# Reading mutations at a nanobody interface

The surface this binder covers is a stretch of β-strands and connecting loops, with exposed hydrophobic side chains bordered by charged ones. It belongs to a secretion system C-terminal sorting domain-containing protein from a Flavobacteriales bacterium. Every structure and effect described here comes from computer prediction, and none is measured.

Target sequence: MIIQPTMLNTSSAIEIQIQENSGTMVIKYNPQTDRTIYDLCDLNGRVIQTGPIHQEETVLDISSLSARKYVMLIVDGDRVISQRVTLAA

Starting nanobody: QVQLVESGGGLVQSGDSLRLSCTASGRGDIILIMGWYRQAPGKRRELVADILIWGRTNYADSVKGRFTISRDNTKDTVYLQMNSLKPEDTAVYYCNALELETLPRYWGKGTQVTVSS

This is the structural model for those sequences.
Amino acid sequence: MIIQPTMLNTSSAIEIQIQENSGTMVIKYNPQTDRTIYDLCDLNGRVIQTGPIHQEETVLDISSLSARKYVMLIVDGDRVISQRVTLAA
Amino acid sequence: QVQLVESGGGLVQSGDSLRLSCTASGRGDIILIMGWYRQAPGKRRELVADILIWGRTNYADSVKGRFTISRDNTKDTVYLQMNSLKPEDTAVYYCNALELETLPRYWGKGTQVTVSS
């Protein structure tokens, strides 16, 4: 069951898990279209990593990213989900 | 706080064009996304188009090829060029903005677009 509680967005709930020891990030999101993508943005708004979301878990290599704040966007058809992501040192 | 002011709505005939604009004021951070949603009577509010600060765009399938979103970051203004309007495009169009760091969303009061046959 995907619960979308807020705003005008009807999108699924999202969970982001950071595995700092392995330098990976796991996006837990069940895509509703076959054209779903993620955009990981820096605080200047620049997309620094992007890729498809095909299944409930998507694994990103973040080992080269600096310890700072980012924004994750998920674009799933007409749904846009945004969430803050903070990478600790 | 961001205030959004829309303009450009009106009554037009099927096949006509309209251009909406929306200017943001009072931002405290980069506006990551600006865009347009619409709501027709009895229907849910739906995304029409949005645009990220560096230009990535997203469109609803129902408007692809007819509508074009653009933004002028020096004016914090987003535009929606609506060509080949149909009666089905009749709705209140709402400007939307998402500020970057804390991700607050802001909404305009909306502008009516009415397309008669």

Residues are numbered sequentially along each chain, without an antibody numbering scheme. The binder's CDR1 initially rests on target Asn44, Gly45 and Leu73. CDR2 spans from Asp39 to Gly77, while CDR3 reaches Leu43, Val71 and Ser82 through Arg84. Mutations are always in the binder, and each variant is compared with the parent sequence, meaning the best design so far.

## Asn58→Arg + Leu100→Tyr + Thr102→His

Does this variant bind more tightly or more loosely than the parent sequence? Far more loosely, the prediction says.

In the parent, CDR2's Asn58 hydrogen-bonds to the backbone of target Gly77. In CDR3, Leu100 sits against target Leu43, Asn44 and Val71, and Thr102 grazes Arg84. All three replacements are bulkier and may fit poorly, but the variant has no reliable docked structure to check. The parent stays.

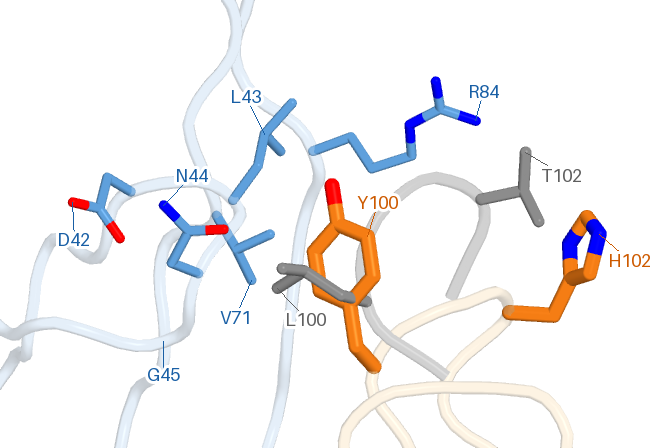
Leu100→Tyr and Thr102→His near target Leu43, Val71 and Arg84, with old side chains gray, new ones orange and target residues blue. Dashes in these pictures mark polar contacts in a single prediction; the discussion ignores those that don't recur across predictions.

## Ile30→Leu + Leu52→Ala + Glu101→Tyr

What happens to affinity when these mutations are introduced? Predicted affinity falls steeply.

The parent's Ile30, in CDR1, contacts target Asn44, its Leu52 covers Leu73, and its Glu101 forms a salt bridge with Lys69. Alanine offers much less hydrophobic surface, and tyrosine has no negative charge. Either might matter, though the variant's placement is too uncertain to tell. It is dropped.

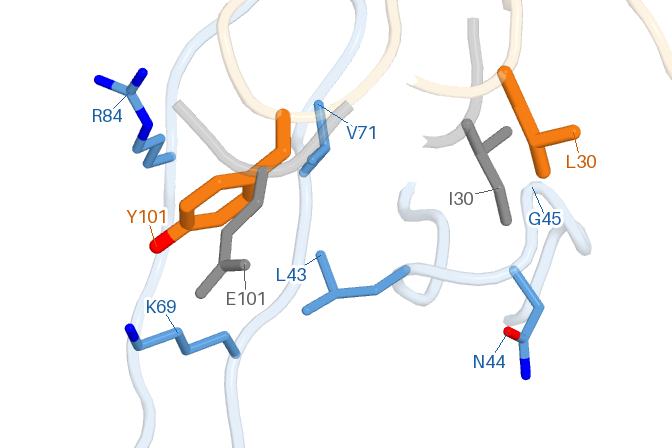
Glu101→Tyr and Ile30→Leu near target Asn44, Lys69 and Arg84.

## Ile30→Val + Leu52→Val + Asn58→Arg

Should this variant be considered a downgrade? Yes, a computed downgrade.

Valine keeps binder positions 30 and 52 hydrophobic but shortens them, possibly loosening their fit against target Asn44 and Leu73. Arginine again replaces the asparagine that bonds to target Gly77. No dependable complex emerges, and the parent stands.

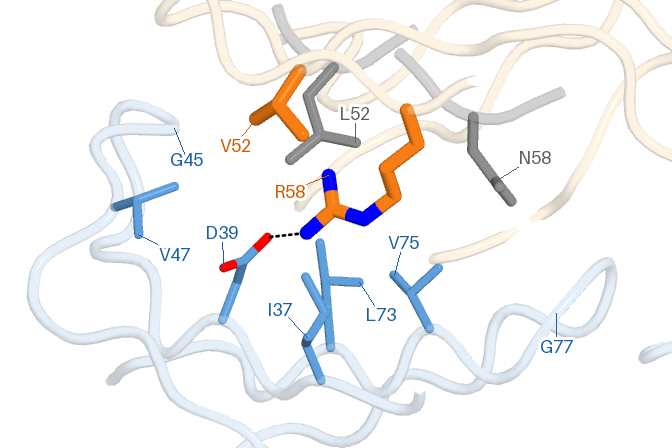
Asn58→Arg and Leu52→Val near target Leu73, Val75 and Gly77.

## Ile30→Tyr + Arg56→Tyr + Leu103→Gln

Does this variant at least match the parent sequence? No, it is predicted to fall far short.

CDR2's Arg56 forms a salt bridge with target Asp39, which tyrosine cannot make. CDR3's Leu103 lies across target Val71, Ser82, Gln83 and Arg84, where polar glutamine may pack less well. Tyr30 also adds bulk by target Asn44. Without a trustworthy structure, these remain inferences, and none of the mutations is kept.

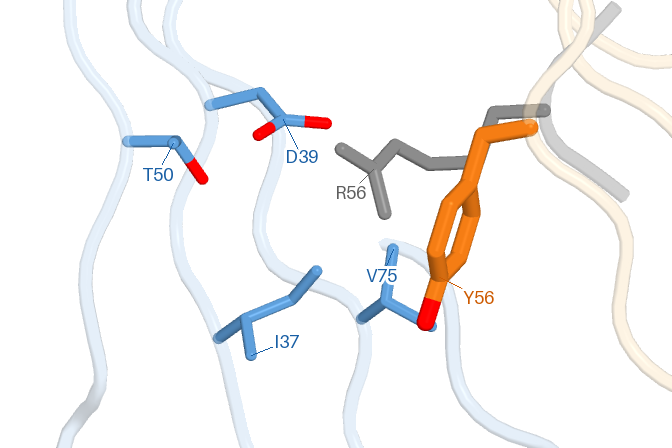
Arg56→Tyr near target Ile37, Asp39 and Thr50.

## Leu52→Glu + Leu98→Val + Glu101→Gln

For binding, is this an improvement or a regression? A large predicted regression.

Glu52 puts a charge where leucine covered hydrophobic target Leu73, with acidic Asp39 nearby, a plausible double penalty. Gln101 gives up the charge that paired with target Lys69, while Val98 shortens a CDR3 residue that only brushed Ser82. The variant finds no convincing position and is set aside.

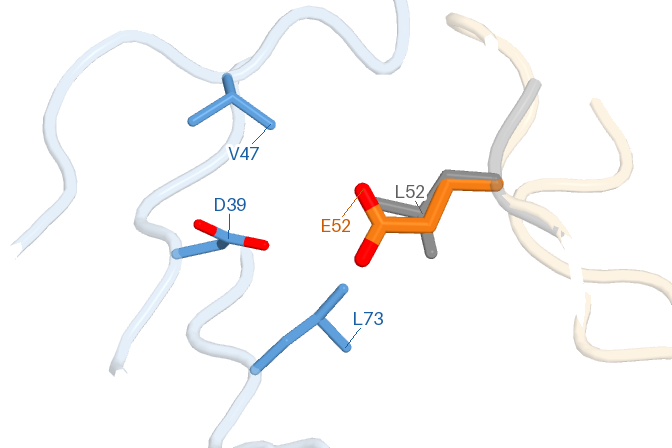
Leu52→Glu near target Asp39, Val47 and Leu73, with the variant overlaid on the parent's pose.

## Asp50→Gln + Arg56→Gln + Leu100→Arg

Would these mutations make the binder hold on more firmly? No, much less firmly in the model.

CDR2's Asp50 makes only glancing contact with target Val80, so the other changes look more disruptive. Gln56 cannot form the salt bridge to target Asp39, and Arg100 brings charge to hydrophobic Leu43 and Val71. The docking is too doubtful to confirm this, and the parent remains.

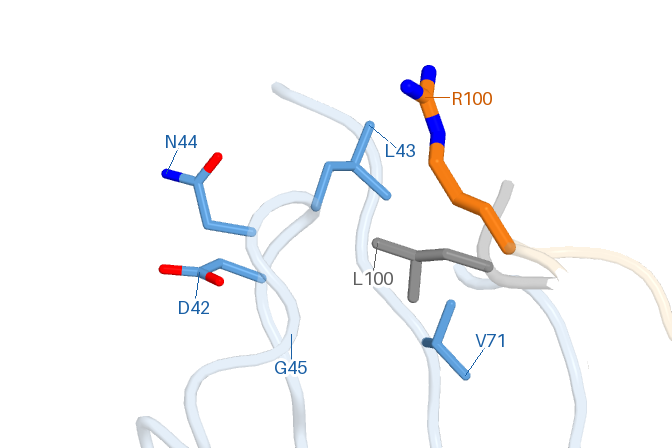
Leu100→Arg near target Leu43, Asn44 and Val71, with the variant overlaid on the parent's pose.

## Ile30→Gly + Asn58→Leu + Leu103→Asn

Is binding tighter or looser with this variant? It is expected to be much looser.

Gly30 has no side chain to lay against target Asn44, and Leu58's side chain cannot hydrogen-bond to Gly77. Asn103 is a shorter, polar substitute for the leucine beside target Val71. The losses may add up, but no reliable structure shows it. The variant is discarded.

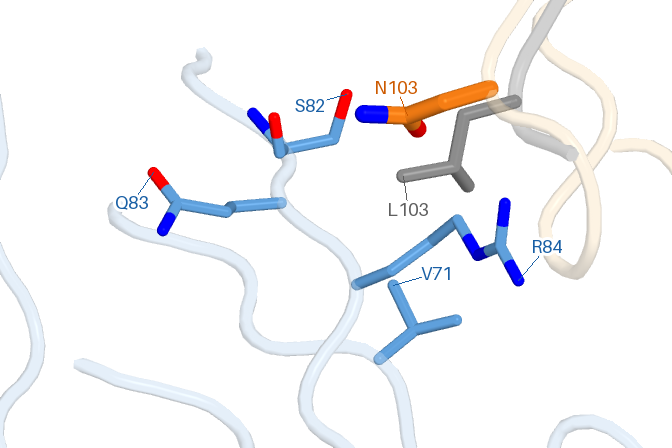
Leu103→Asn near target Val71, Ser82 and Arg84, with the variant overlaid on the parent's pose.

## Asp50→Leu + Glu101→Gly + Arg105→Asn

How does affinity respond to these mutations? Computed affinity rises, and this variant becomes the parent sequence.

Where Asp50 grazed target Val80, Leu50 lightly touches both Val75 and Val80. Removing a charge beside these valines plausibly helps, although the mutations cannot be separated. Gly101 loses the salt bridge to target Lys69 and just brushes Arg84, so that bridge is dispensable here. CDR3's Asn105 loses arginine's faint contact with Val80.

The gain comes even though binder Leu100 leaves target Val71 and framework Glu46 approaches the like-charged target Asp78.

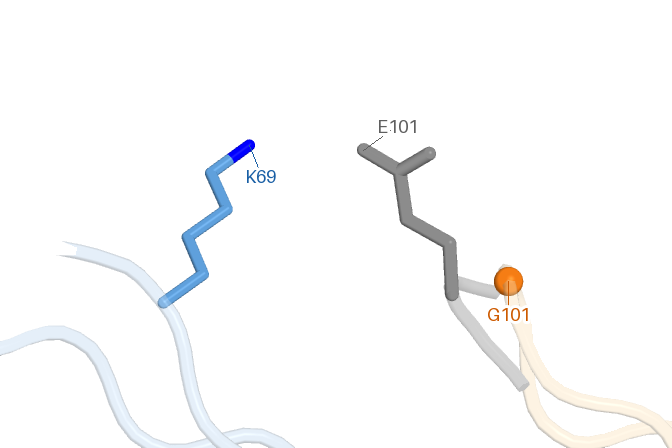
Glu101→Gly near target Lys69.

## Ile33→Leu + Trp54→Tyr + Asn105→Gln

Is this variant a downgrade from the parent sequence? No, a predicted upgrade, and it is carried forward.

CDR1's Leu33 rests on target Leu73, as isoleucine did. CDR2's Tyr54 lies against target Gly45 and Arg46, as tryptophan did, and a flat ring suits the backbone that glycine leaves exposed. Neither Asn105 nor Gln105 makes a lasting contact. With the same partners before and after, the contacts do not explain the gain.

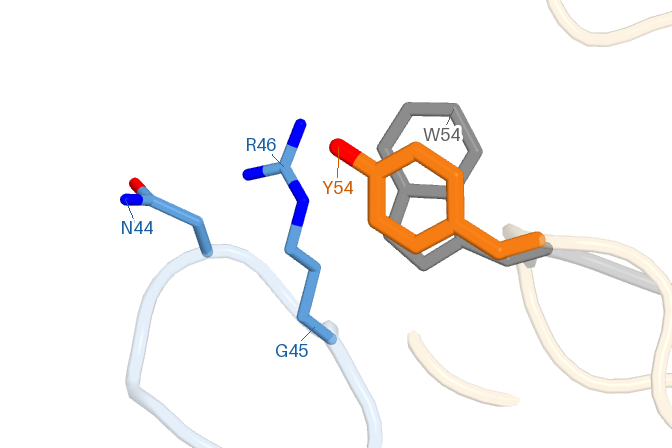
Trp54→Tyr near target Asn44, Gly45 and Arg46.

## Tyr54→Arg + Leu98→Tyr + Leu100→Asn

Does this variant clear the bar set by the parent sequence? No, its modelled binding is far below it.

Arg54 replaces the ring on target Gly45 and Arg46 with a positive charge that Arg46 may repel. Asn100 offers little hydrophobic surface to target Leu43, and Tyr98 enlarges a residue that skimmed Leu73 and Ser82. The complex cannot be modelled with confidence, and the parent stays.

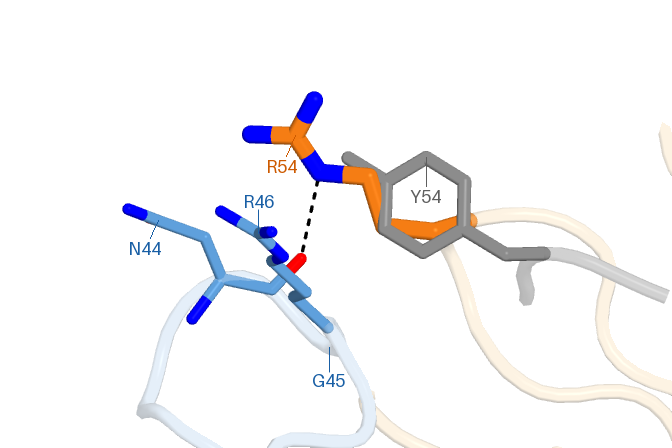
Tyr54→Arg near target Asn44, Gly45 and Arg46.

## Tyr54→Arg + Leu98→Phe + Leu103→Asn

Does this combination improve binding or set it back? The prediction is a major setback, so it is not kept.

Arg54 trades tyrosine's packing on target Gly45 and Arg46 for contact with Val47, and its charge sits close to that of Arg46. Asn103 loses leucine's whole footing on target Val71 and Ser82 through Arg84. Binder Leu47, in the framework, also loses a backbone hydrogen bond to target Asp78.

These costs apparently outweigh new contacts, including Phe98 on target Val80 and a hydrogen bond from Arg56 to target Thr50.

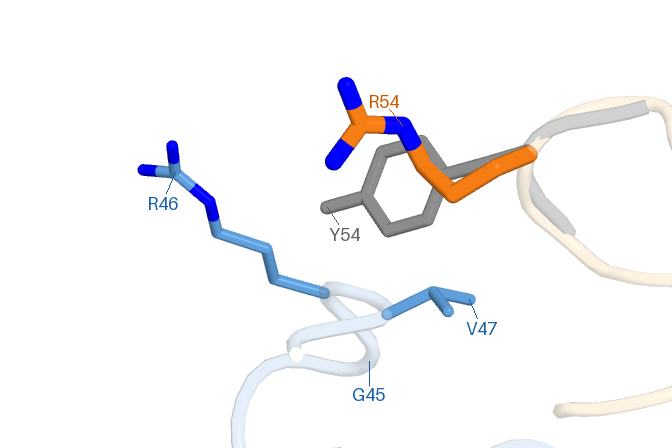
Tyr54→Arg near target Gly45, Arg46 and Val47, with the parent overlaid on the variant's pose.

## Leu33→Ile + Leu50→Asp + Gln105→Asp

Would the binder grip more firmly with these mutations? No, its predicted grip is far weaker.

The parent's Leu50 now packs against target Val75, and aspartate returns a charge to that hydrophobic spot. This seems the likeliest cause, since Ile33 previously sat on target Leu73 and Gln105 has no stable partner. Still, Asp105 adds another negative charge, and there is no dependable structure to consult. The parent stands.

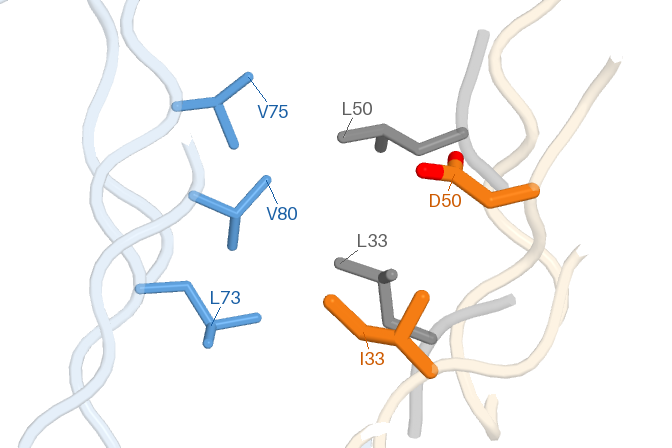
Leu33→Ile and Leu50→Asp near target Leu73, Val75 and Val80.

## Leu52→Gly + Leu100→Tyr + Leu103→Ile

Does this variant bind more tightly or more loosely? Much more loosely, by the computation, and it is dropped.

Gly52 loses contact with target Leu73. Ile103 only grazes target Ser82, where leucine also covered Val71, Gln83 and Arg84, suggesting that shape matters here as well as hydrophobicity. Tyr100 keeps target Leu43 and adds Val71, and binder Gly101 gains a backbone hydrogen bond to Arg84, but these additions do not appear to compensate.

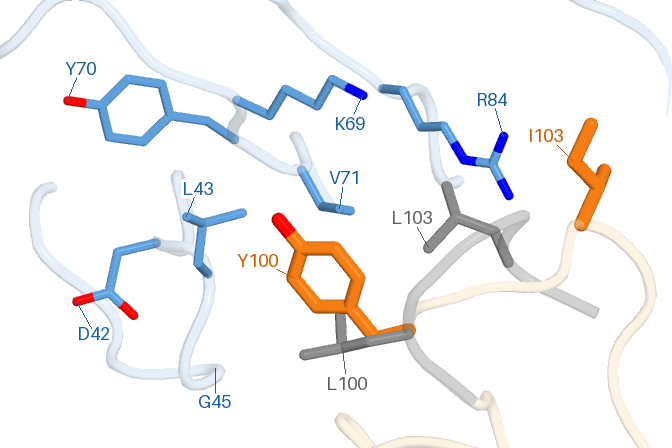
Leu100→Tyr and Leu103→Ile near target Leu43, Val71 and Arg84.

## Leu33→Val + Tyr54→Trp + Leu100→Met

What do these mutations do to affinity? It rises in the prediction, making this the new parent sequence.

Val33 preserves the contact with target Leu73. Trp54 keeps the packing on target Gly45 and Arg46 and adds a hydrogen bond to Asn44's backbone. Met100 reaches both target Leu43 and Val71, where leucine held only Leu43, perhaps because it is longer and more flexible. Binder Arg56 also gains a hydrogen bond to target Thr50. Any of these may contribute.

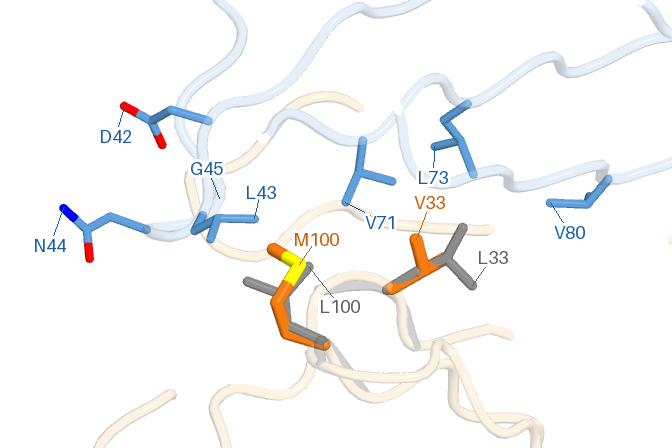
Leu100→Met and Leu33→Val near target Leu43, Val71 and Leu73.

## Leu50→Ala + Asn58→Met + Leu98→Thr

Does this variant count as a downgrade? Yes, a severe one in the model, so the parent remains.

Ala50 loses leucine's contact with target Val75, which suggests that being uncharged is not enough here. Met58 packs on Val75, as the parent's Asn58 does, and Thr98 gives up light contacts with target Leu73 and Ser82. The backbone hydrogen bond between binder Leu47 and target Asp78 also disappears.

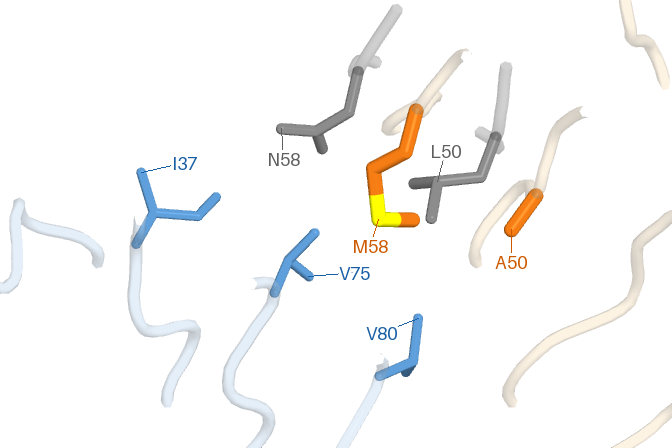
Asn58→Met and Leu50→Ala near target Ile37, Val75 and Val80.

## Leu32→Met + Leu50→Asp + Leu103→Thr

Is this variant at least as good as the parent sequence? No, it is expected to bind far less well and is set aside.

Met32 replaces a CDR1 leucine resting on target Gly45. Asp50 puts charge where leucine met target Val75, and Thr103 is probably too small and polar to span Val71 through to Arg84. The binding geometry is unresolved, so the causes remain uncertain.

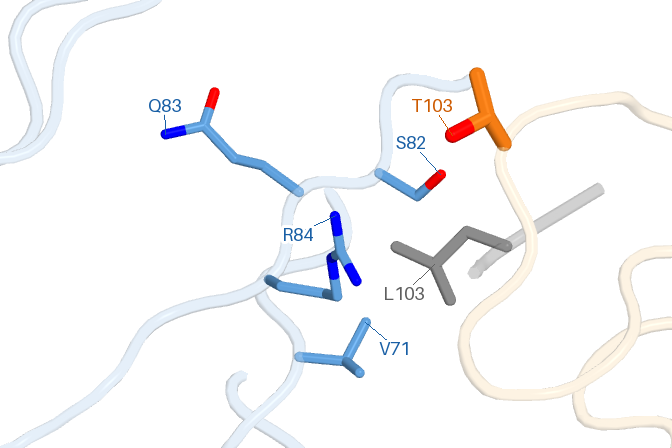
Leu103→Thr near target Val71, Ser82 and Arg84, with the variant overlaid on the parent's pose.

## What this target wants

The best design overall carries Ile33→Val + Asp50→Leu + Leu100→Met + Glu101→Gly + Arg105→Gln, with Trp54 restored. It is predicted to bind far better than the start, through a confidently modelled interface.

Final sequence: QVQLVESGGGLVQSGDSLRLSCTASGRGDIILVMGWYRQAPGKRRELVALILIWGRTNYADSVKGRFTISRDNTKDTVYLQMNSLKPEDTAVYYCNALEMGTLPQYWGKGTQVTVSS

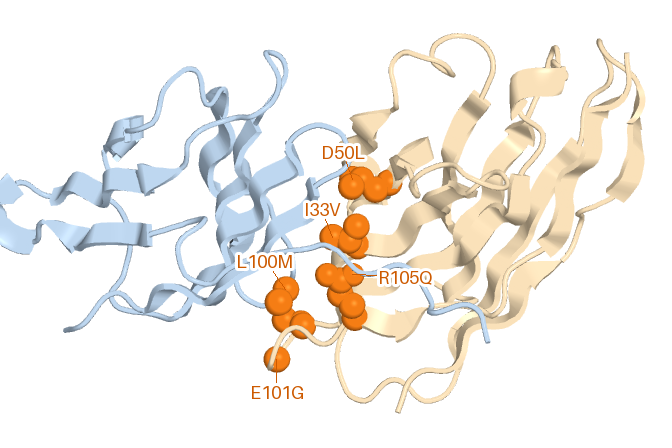
The final complex, with the target pale blue, the binder pale orange and side chains that differ from the start as orange spheres.

Because mutations always come in groups, each positional preference is an inference. The predictions favor hydrophobic side chains with enough reach: binder Leu50 on target Val75, Leu52 on Leu73, Met100 on Leu43 and Val71, and Leu103 on Val71 and Ser82 through Arg84. Position 33 accepts isoleucine, leucine or valine against Leu73.

Around this core, they favor an aromatic ring at binder position 54 over target Gly45 and Arg46, and Arg56 paired with target Asp39 and Thr50. Binder Ile30 and Asn58 persist, on target Asn44 and Val75. The framework helps too, with Arg45, Tyr94 and Trp107 on target Pro5, and Leu47 on Asp78. Positions 101 and 105 need no charge.

The predictions disfavor charged or small side chains at binder positions 50 and 52, arginine or asparagine at 100, arginine at 54 beside target Arg46, and every replacement tried for Leu103.